Biochemist: The target is an OmpA-like domain-containing protein from Flavobacteriales, possibly just one domain of it.

Target sequence: MHIESHTDSRGEDAYNLALSDKRAAATMAWFIDKGIAKERLSAKGYGEEQLVNECSNGVKCTEKEHLLNRRSMFIRSN

Starting nanobody, numbered sequentially along the chain: QVQLVESGGGVVQTGDSLMLSCTVSGHISSNYIMGWFRQTPRKQREFVAAIIVSNGLAIYGNSVKGRFTVSRDNAKNMVYLRMNSLKPEDTAVYFCAVFGLGYYDGETFPEVDYWGQGTQVTVSS

Structure prediction before any mutation:
């Protein structure tokens, strides 16, 4: 299982990338603690690189619209 | 809007089995995890078991590993918790939960997006 972490666009790109990497690692650790083997897991932060809407830097959006971008993804591995 | 309705709680004896059901109404993204938490009086809610929607993998809290099984019926949008070898310390209100770990940063108790109203399980000695 591949774990992705994503932020909204608010804040610096480098900060959001680092933040999402920390969240992806924490999420992976949580799954390991719950009994998923480490070798079956991988994790990566994407920061704000893969927004699901038009709420990029400098665009006014609601908190609800930003919330859609703040997500984890649990992707099936080959 | 997502709504969660639990059923199947009750009073049982030590060593008995019980199955809880959770009906989920509304749309659940494949990015979610569906499962169960429990609460005793004066304690924080405890993670029990969950299933990852995207791939069907089950995960368990340490206190229930080997005794409880979580499963999902994709067609009926239902989540089940089969509880075997019940102990008095399993007595609690059991809550169905849906969560995404979108903000998770290592805290003990993940934020939950949707809660059910809870169902009481009581295990007598």

Structural biologist: Nothing here is measured in a lab; every structure and every effect is a computed prediction.

Biochemist: The first mutant combines p.Ile52Tyr and p.Tyr104Phe. The binder's Ile52, in CDR2, lies against target Met1, Phe31 and Phe74, and its Tyr104, in CDR3, against Ala26, Thr27 and Trp30. Is it predicted to bind more or less avidly?

Structural biologist: Far less avidly, it seems, with no reliable pose. Tyrosine may crowd the hydrophobic patch at 52, or the hydroxyl at 104 may matter; the pair can't be separated. The starting design remains the incumbent.

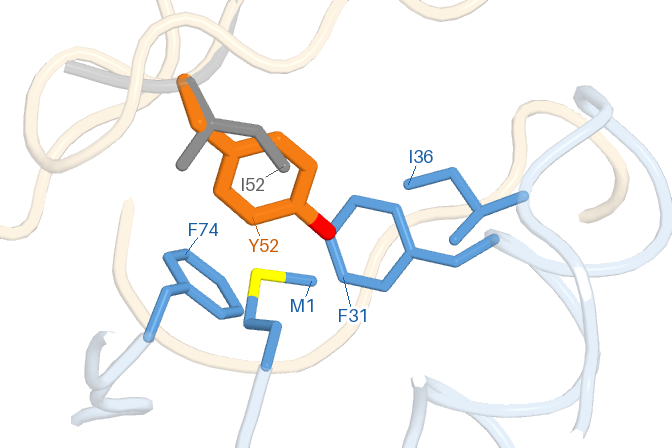
The p.Ile52Tyr mutant laid onto the earlier pose near Met1, Phe31, Ile36 and Phe74, with the old side chain gray, the new one orange and target residues blue. These views use one predicted model apiece and draw its polar contacts as dashes; the discussion ignores those that don't recur across predictions.

Biochemist: Tyr103 in CDR3 touches and hydrogen-bonds to target Arg70. Does p.Tyr103Phe make a better or a worse binder?

Structural biologist: A better one, by prediction, and it becomes the incumbent. The ring now rests on the target's helix at Leu19, Lys22, Arg23 and Ala26. Binder Leu101 swaps its backbone hydrogen bond from Ser72 to Arg23, and binder Thr108 gains one to Ala26. Losing the hydroxyl may free the loop to settle along the helix.

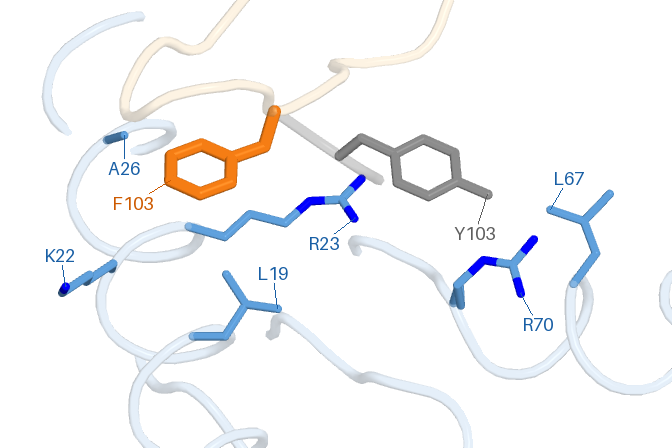
The p.Tyr103Phe edit with target Leu19, Lys22, Arg23, Ala26 and Arg70.

Biochemist: That Thr108, in CDR3, hydrogen-bonds to the backbone of target Ala26 and Thr27 and touches both, plus Trp30. Does binding get worse or better with p.Thr108Pro?

Structural biologist: Better, the prediction says, so proline is carried forward. It sits against Ala26 and Trp30 without those hydrogen bonds, while binder Phe103 leaves Leu19 and Lys22. I infer that a stiffer loop and a compact nonpolar ring outweigh the lost contacts.

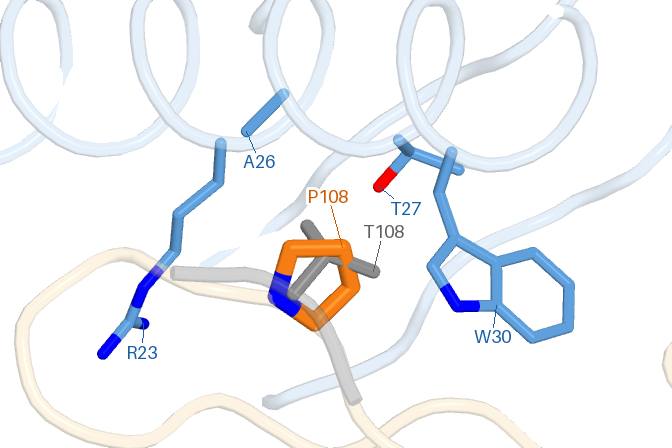
The p.Thr108Pro edit with target Arg23, Ala26, Thr27 and Trp30.

Biochemist: Pro108 and its CDR3 neighbor Pro110 both touch target Trp30. Is p.Pro108Trp with p.Pro110Met likely to strengthen binding?

Structural biologist: No, it is predicted to weaken it greatly, and no convincing complex forms. Replacing both prolines with longer side chains could loosen the loop and crowd Trp30, though neither edit can be blamed individually.

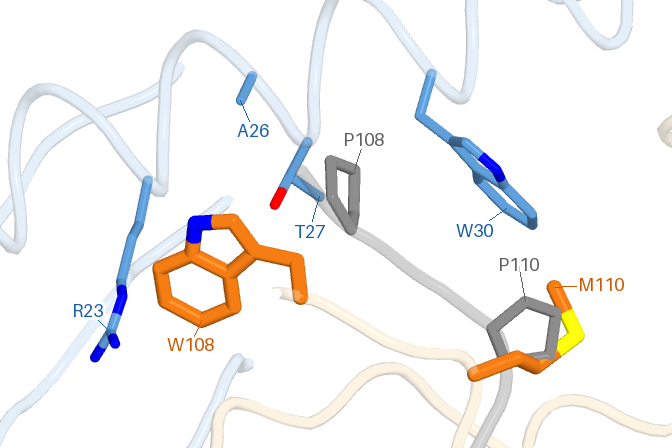
The p.Pro108Trp and p.Pro110Met mutant laid onto the earlier pose near target Ala26, Thr27 and Trp30.

Biochemist: Ser54 in CDR2 hydrogen-bonds to the backbone of target Phe74, in a strand. After p.Ser54Ile, is modelled binding more or less avid?

Structural biologist: Apparently neither, so the incumbent stays. Isoleucine lies along Phe74, Ile75 and Arg76, and binder Asn31 takes over the bond to Phe74's backbone. Binder Ile52 and Leu101 lose touch with Phe74, so gains and losses may cancel.

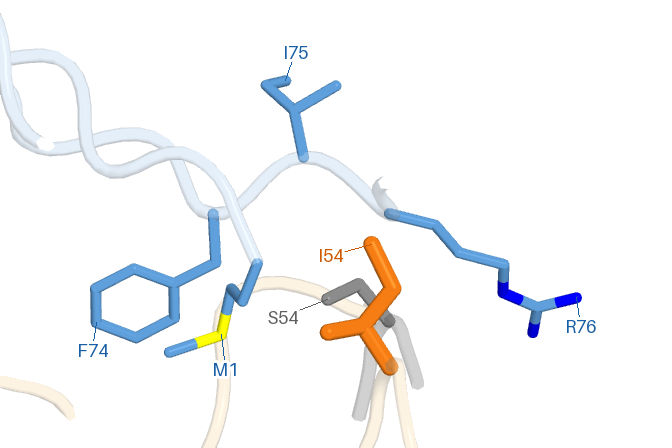
The p.Ser54Ile edit with target Met1, Phe74, Ile75 and Arg76.

Biochemist: Back to Pro108, against target Ala26 and Trp30. Does p.Pro108Leu give a better or a worse binder?

Structural biologist: A worse one, as modelled. Leucine reaches Thr27 as well, and binder Phe103 regains Leu19 and Lys22, but binder Pro110 comes off Trp30. With both threonine and leucine trailing proline, its backbone constraint probably counts for more than extra contact.

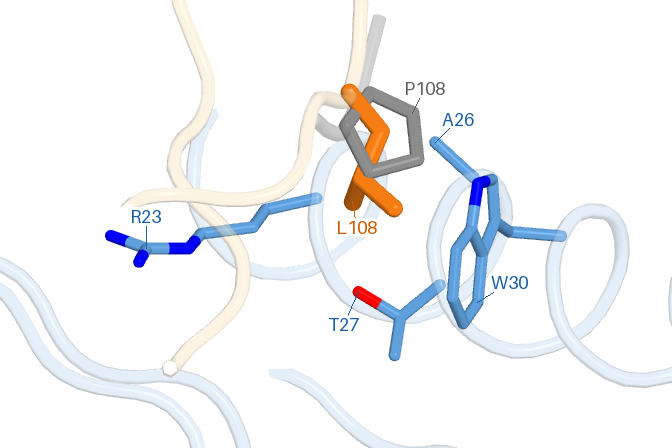
The p.Pro108Leu edit with target Arg23, Ala26, Thr27 and Trp30.

Biochemist: Phe99 in CDR3 only grazes target Trp30. Does binding get worse or better with p.Phe99Leu?

Structural biologist: Much worse, by prediction, with no dependable pose. So faint a contact doesn't explain that. The aromatic ring may support CDR3 from within the nanobody.

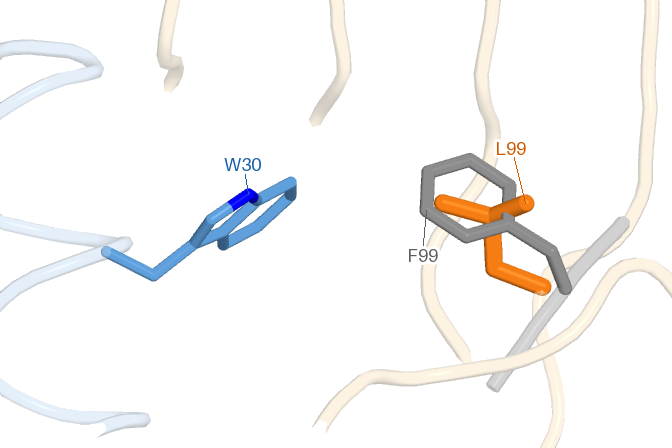
The p.Phe99Leu mutant laid onto the earlier pose beside target Trp30.

Biochemist: The binder's Ile33, in CDR1, meets target Phe31 and Phe74, while Pro108 meets Ala26 and Trp30. Is p.Ile33Val with p.Pro108Asp likely to strengthen binding?

Structural biologist: No, the predicted binding is far weaker, and the placement is uncertain. Valine shortens a hydrophobic contact, and aspartate puts a charge against a nonpolar surface while removing the proline. Either or both could be responsible.

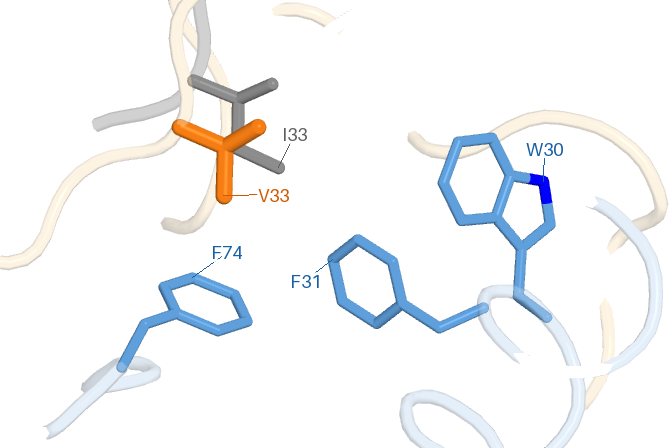
The p.Ile33Val edit with target Trp30, Phe31 and Phe74.

Biochemist: The binder's Ser30, in CDR1, just brushes target Phe74. After p.Ser30Arg, is binding expected to be more or less avid?

Structural biologist: Neither; predicted binding looks unchanged, and serine stays. Arginine finds no lasting partner, and binder Leu57 loses target Arg40. Position 30 probably lies at the rim, where a long charged side chain can face solvent.

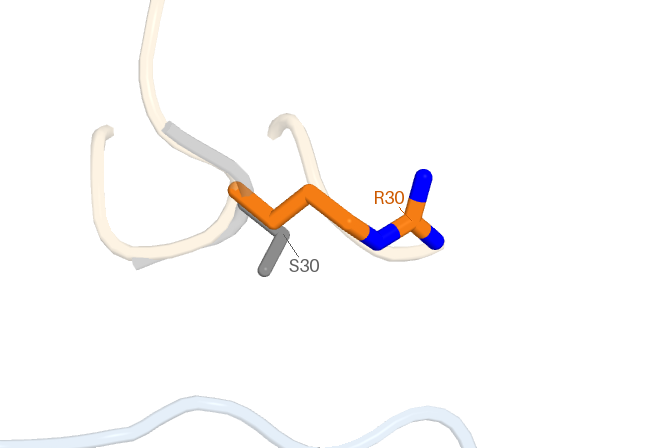
The p.Ser30Arg edit, with no target residue close enough to be drawn.

Biochemist: Asn55 in CDR2 rests on target Arg76, and Gly106 in CDR3 hardly reaches Ala26. Do p.Asn55Asp and p.Gly106Pro make a better or a worse binder?

Structural biologist: A better one, in the prediction, and both join the incumbent. Asp55 touches Met1 and Arg76, and Pro106 lies on Lys22 and Ala26. Binder Asp105 now contacts Leu19 and forms a salt bridge with Arg23, though binder Leu101 leaves Phe31. Proline may hold Asp105 in position, and a negative charge may suit Arg76, but the credit can't be divided.

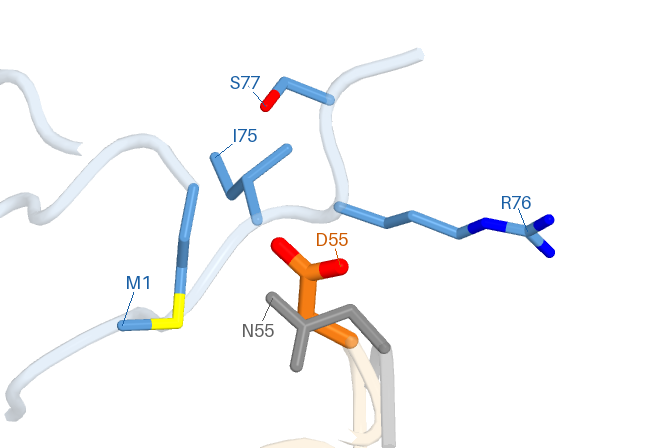
The p.Asn55Asp edit with target Met1, Ile75, Arg76 and Ser77.

Biochemist: With Asp55 on target Met1 and Arg76, and Phe103 on Arg23, does binding get worse or better with p.Asp55Glu and p.Phe103Trp?

Structural biologist: Worse, the prediction suggests. Both keep their partners, Glu55 adds a hydrogen bond to Ser77's backbone, and binder Ser54 adds one to Arg76. The contacts don't account for the decline; one of the larger side chains may fit less comfortably.

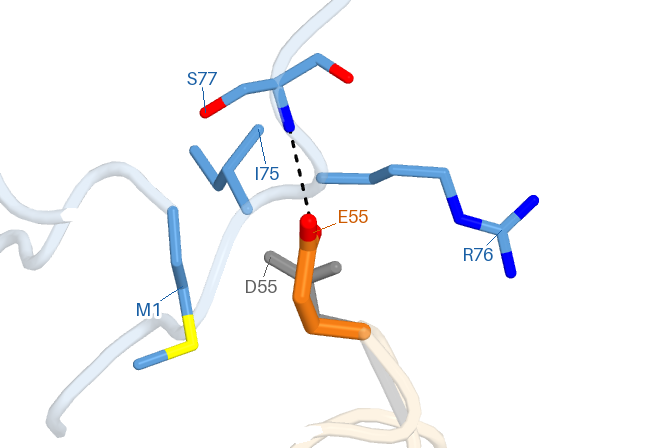
The p.Asp55Glu edit with target Met1, Ile75, Arg76 and Ser77.

Biochemist: Leu101 in CDR3 touches target Trp30 and Phe74, and Pro108 touches Ala26 and Trp30. Is p.Leu101Val with p.Pro108Val likely to strengthen binding?

Structural biologist: No, it is expected to weaken it sharply, with no trustworthy pose. Valine may be too short to span the two aromatic residues, but the proline goes too, so the cause is unresolved.

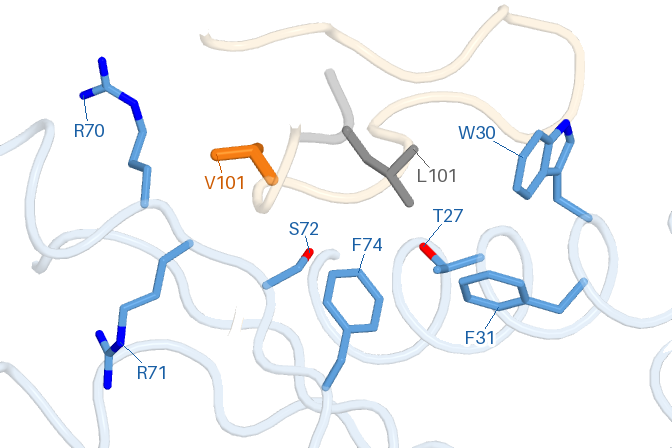
The p.Leu101Val edit with target Thr27, Trp30, Phe31 and Phe74.

Biochemist: Take Phe103 alone, lying against target Arg23. After p.Phe103Ala, is predicted binding more or less avid?

Structural biologist: Much less avid, it seems. Ala103 makes a backbone hydrogen bond to Arg23, but binder Asp105 loses its salt bridge and Leu19, and Pro106 leaves Ala26. The ring apparently helps seat this whole stretch of CDR3.

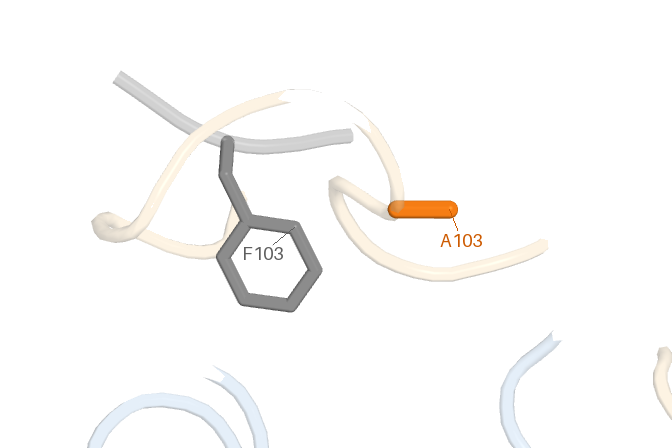
The p.Phe103Ala edit, with the old binder laid onto the new pose and no target residue close enough to be drawn.

Biochemist: And p.Phe103Gly, at that same contact with Arg23: a better or a worse binder?

Structural biologist: A far worse one, as computed. Glycine scarcely meets Arg23, and the same Asp105 and Pro106 contacts disappear. Two single edits now suggest that the ring supports its neighbors.

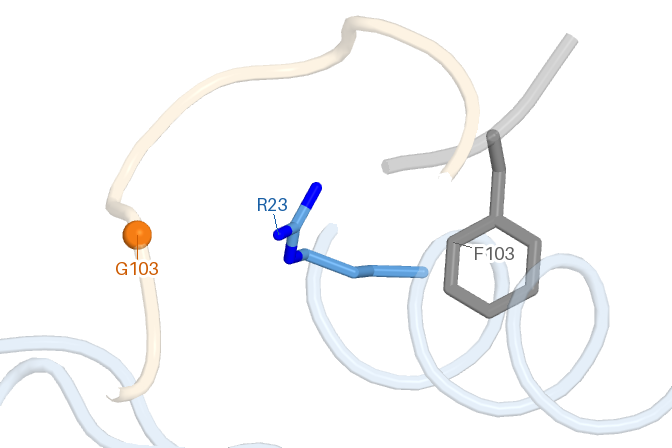
The p.Phe103Gly edit beside target Arg23, with the old binder laid onto the new pose.

Biochemist: Ser54 bonds to target Phe74's backbone, and Phe103 rests on Arg23. Does binding get worse or better with p.Ser54Tyr and p.Phe103Glu?

Structural biologist: Far worse, by prediction, and no credible pose emerges. Glutamate might seem a natural partner for arginine, but it removes a ring that appears important. Tyrosine at 54 could contribute too.

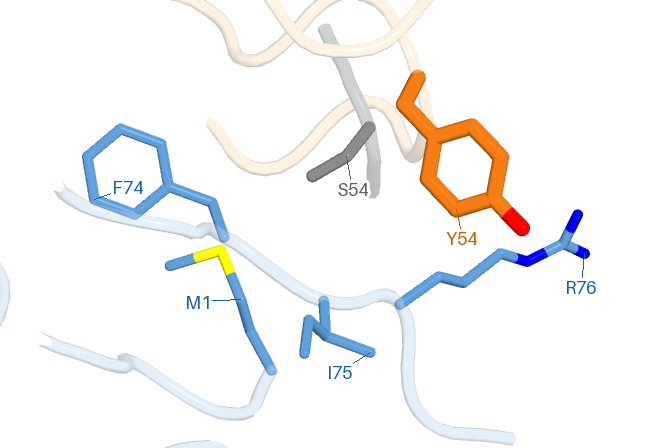
The p.Ser54Tyr mutant laid onto the earlier pose near target Met1, Phe74, Ile75 and Arg76.

Biochemist: Ile52 still contacts target Met1, Phe31 and Phe74. Is p.Ile52Val likely to strengthen binding?

Structural biologist: No, it is predicted to be about neutral, so isoleucine stays. Valine keeps all those partners, which suggests that a slightly smaller branched hydrophobic side chain is enough.

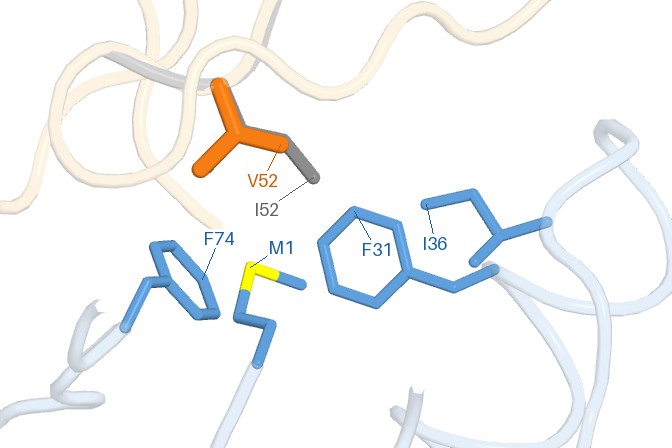
The p.Ile52Val edit with target Met1, Phe31, Ile36 and Phe74.

Biochemist: The binder's Asn31, in CDR1, lies on target Met73, and Ser54 bonds to Phe74's backbone. After p.Asn31Ser and p.Ser54Tyr, is modelled binding more or less avid?

Structural biologist: Far less avid, apparently. Ser31 only skims Ser72 and Phe74. Tyr54 covers Phe74, Ile75 and Arg76 and bonds to Arg76's backbone, but binder Asp55 loses Arg76 and Pro106 loses Ala26. Tyrosine may displace its neighbor, though it never appears alone and the lost Met73 contact could matter as much.

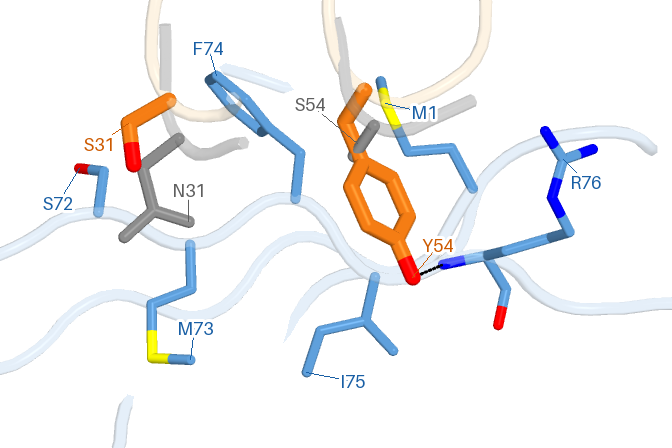
The p.Ser54Tyr and p.Asn31Ser edits with target Ser72, Met73, Phe74, Ile75 and Arg76.

Biochemist: Asn31 touches target Met73, while Asp105 touches Leu19 and pairs with Arg23. Do p.Asn31Gly and p.Asp105Gly make a better or a worse binder?

Structural biologist: A much worse one, in the prediction. Gly31 just grazes Phe74, and Gly105 offers Arg23 only a backbone hydrogen bond. Binder Leu101 and Phe103 form backbone bonds with Ser72 and Arg70, while Pro106 and Pro110 leave the helix. CDR3 seems to slip without its salt bridge, but the edit at 31 may share the blame.

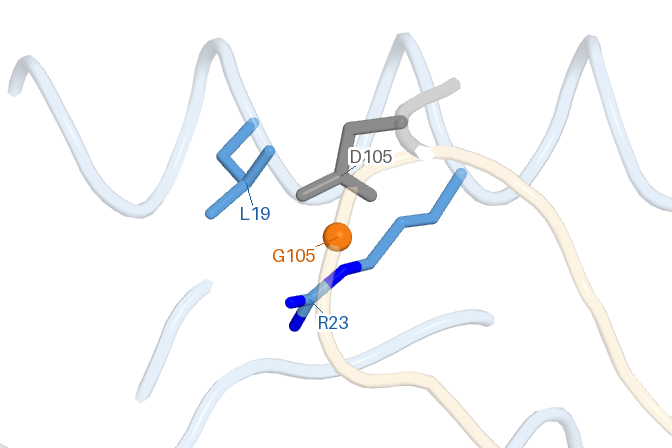
The p.Asp105Gly edit with target Leu19 and Arg23.

Biochemist: Which design comes out best overall?

Structural biologist: The one carrying p.Asn55Asp, p.Tyr103Phe, p.Gly106Pro and p.Thr108Pro. It is predicted to bind far better than the start, with moderate confidence in the interface.

Final sequence: QVQLVESGGGVVQTGDSLMLSCTVSGHISSNYIMGWFRQTPRKQREFVAAIIVSDGLAIYGNSVKGRFTVSRDNAKNMVYLRMNSLKPEDTAVYFCAVFGLGFYDPEPFPEVDYWGQGTQVTVSS

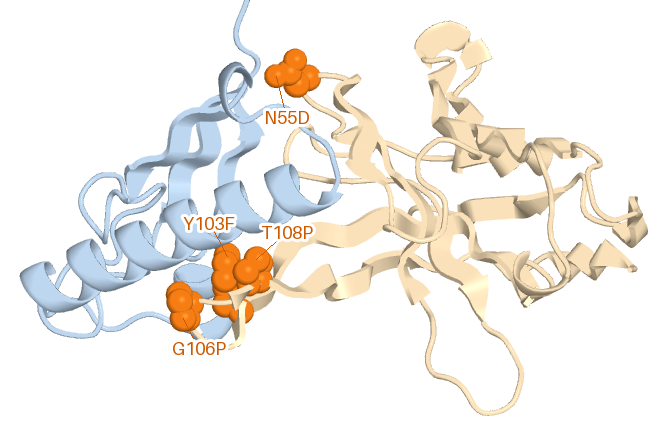
The whole final complex, with the target pale blue, the binder pale orange and side chains that differ from the start as orange spheres.

Biochemist: So what does this target want from a binder?

Structural biologist: The predictions favor hydrophobic cover for the target's Met1, Trp30, Phe31, Ile36 and Phe74, supplied by binder Ile33, Ile52, Leu57, Ile59 and Leu101; valine also serves at 52. Binder Asn31, Ser54 and Asp55 line the target's strand and adjoining loop from Met73 to Arg76, and framework Phe47, Tyr60 and Lys65 meet target Lys34.

Along the helix, they favor a stiff CDR3, with phenylalanine at 103 against Arg23, Asp105 pairing with that arginine, and prolines at 106, 108 and 110 following Lys22, Ala26 and Trp30. The evidence is firmest for Phe103 and Pro108, which single edits isolate.

They disfavor shrinking Phe103, replacing Pro108, or trading Phe99 for leucine despite its faint contact. Tyrosine at 52 or 54 and trimming 31, 33, 101 or 105 are suspect, but only from paired edits. Above all, the predictions seem to reward a CDR3 held in shape against the helix over one that merely adds contacts.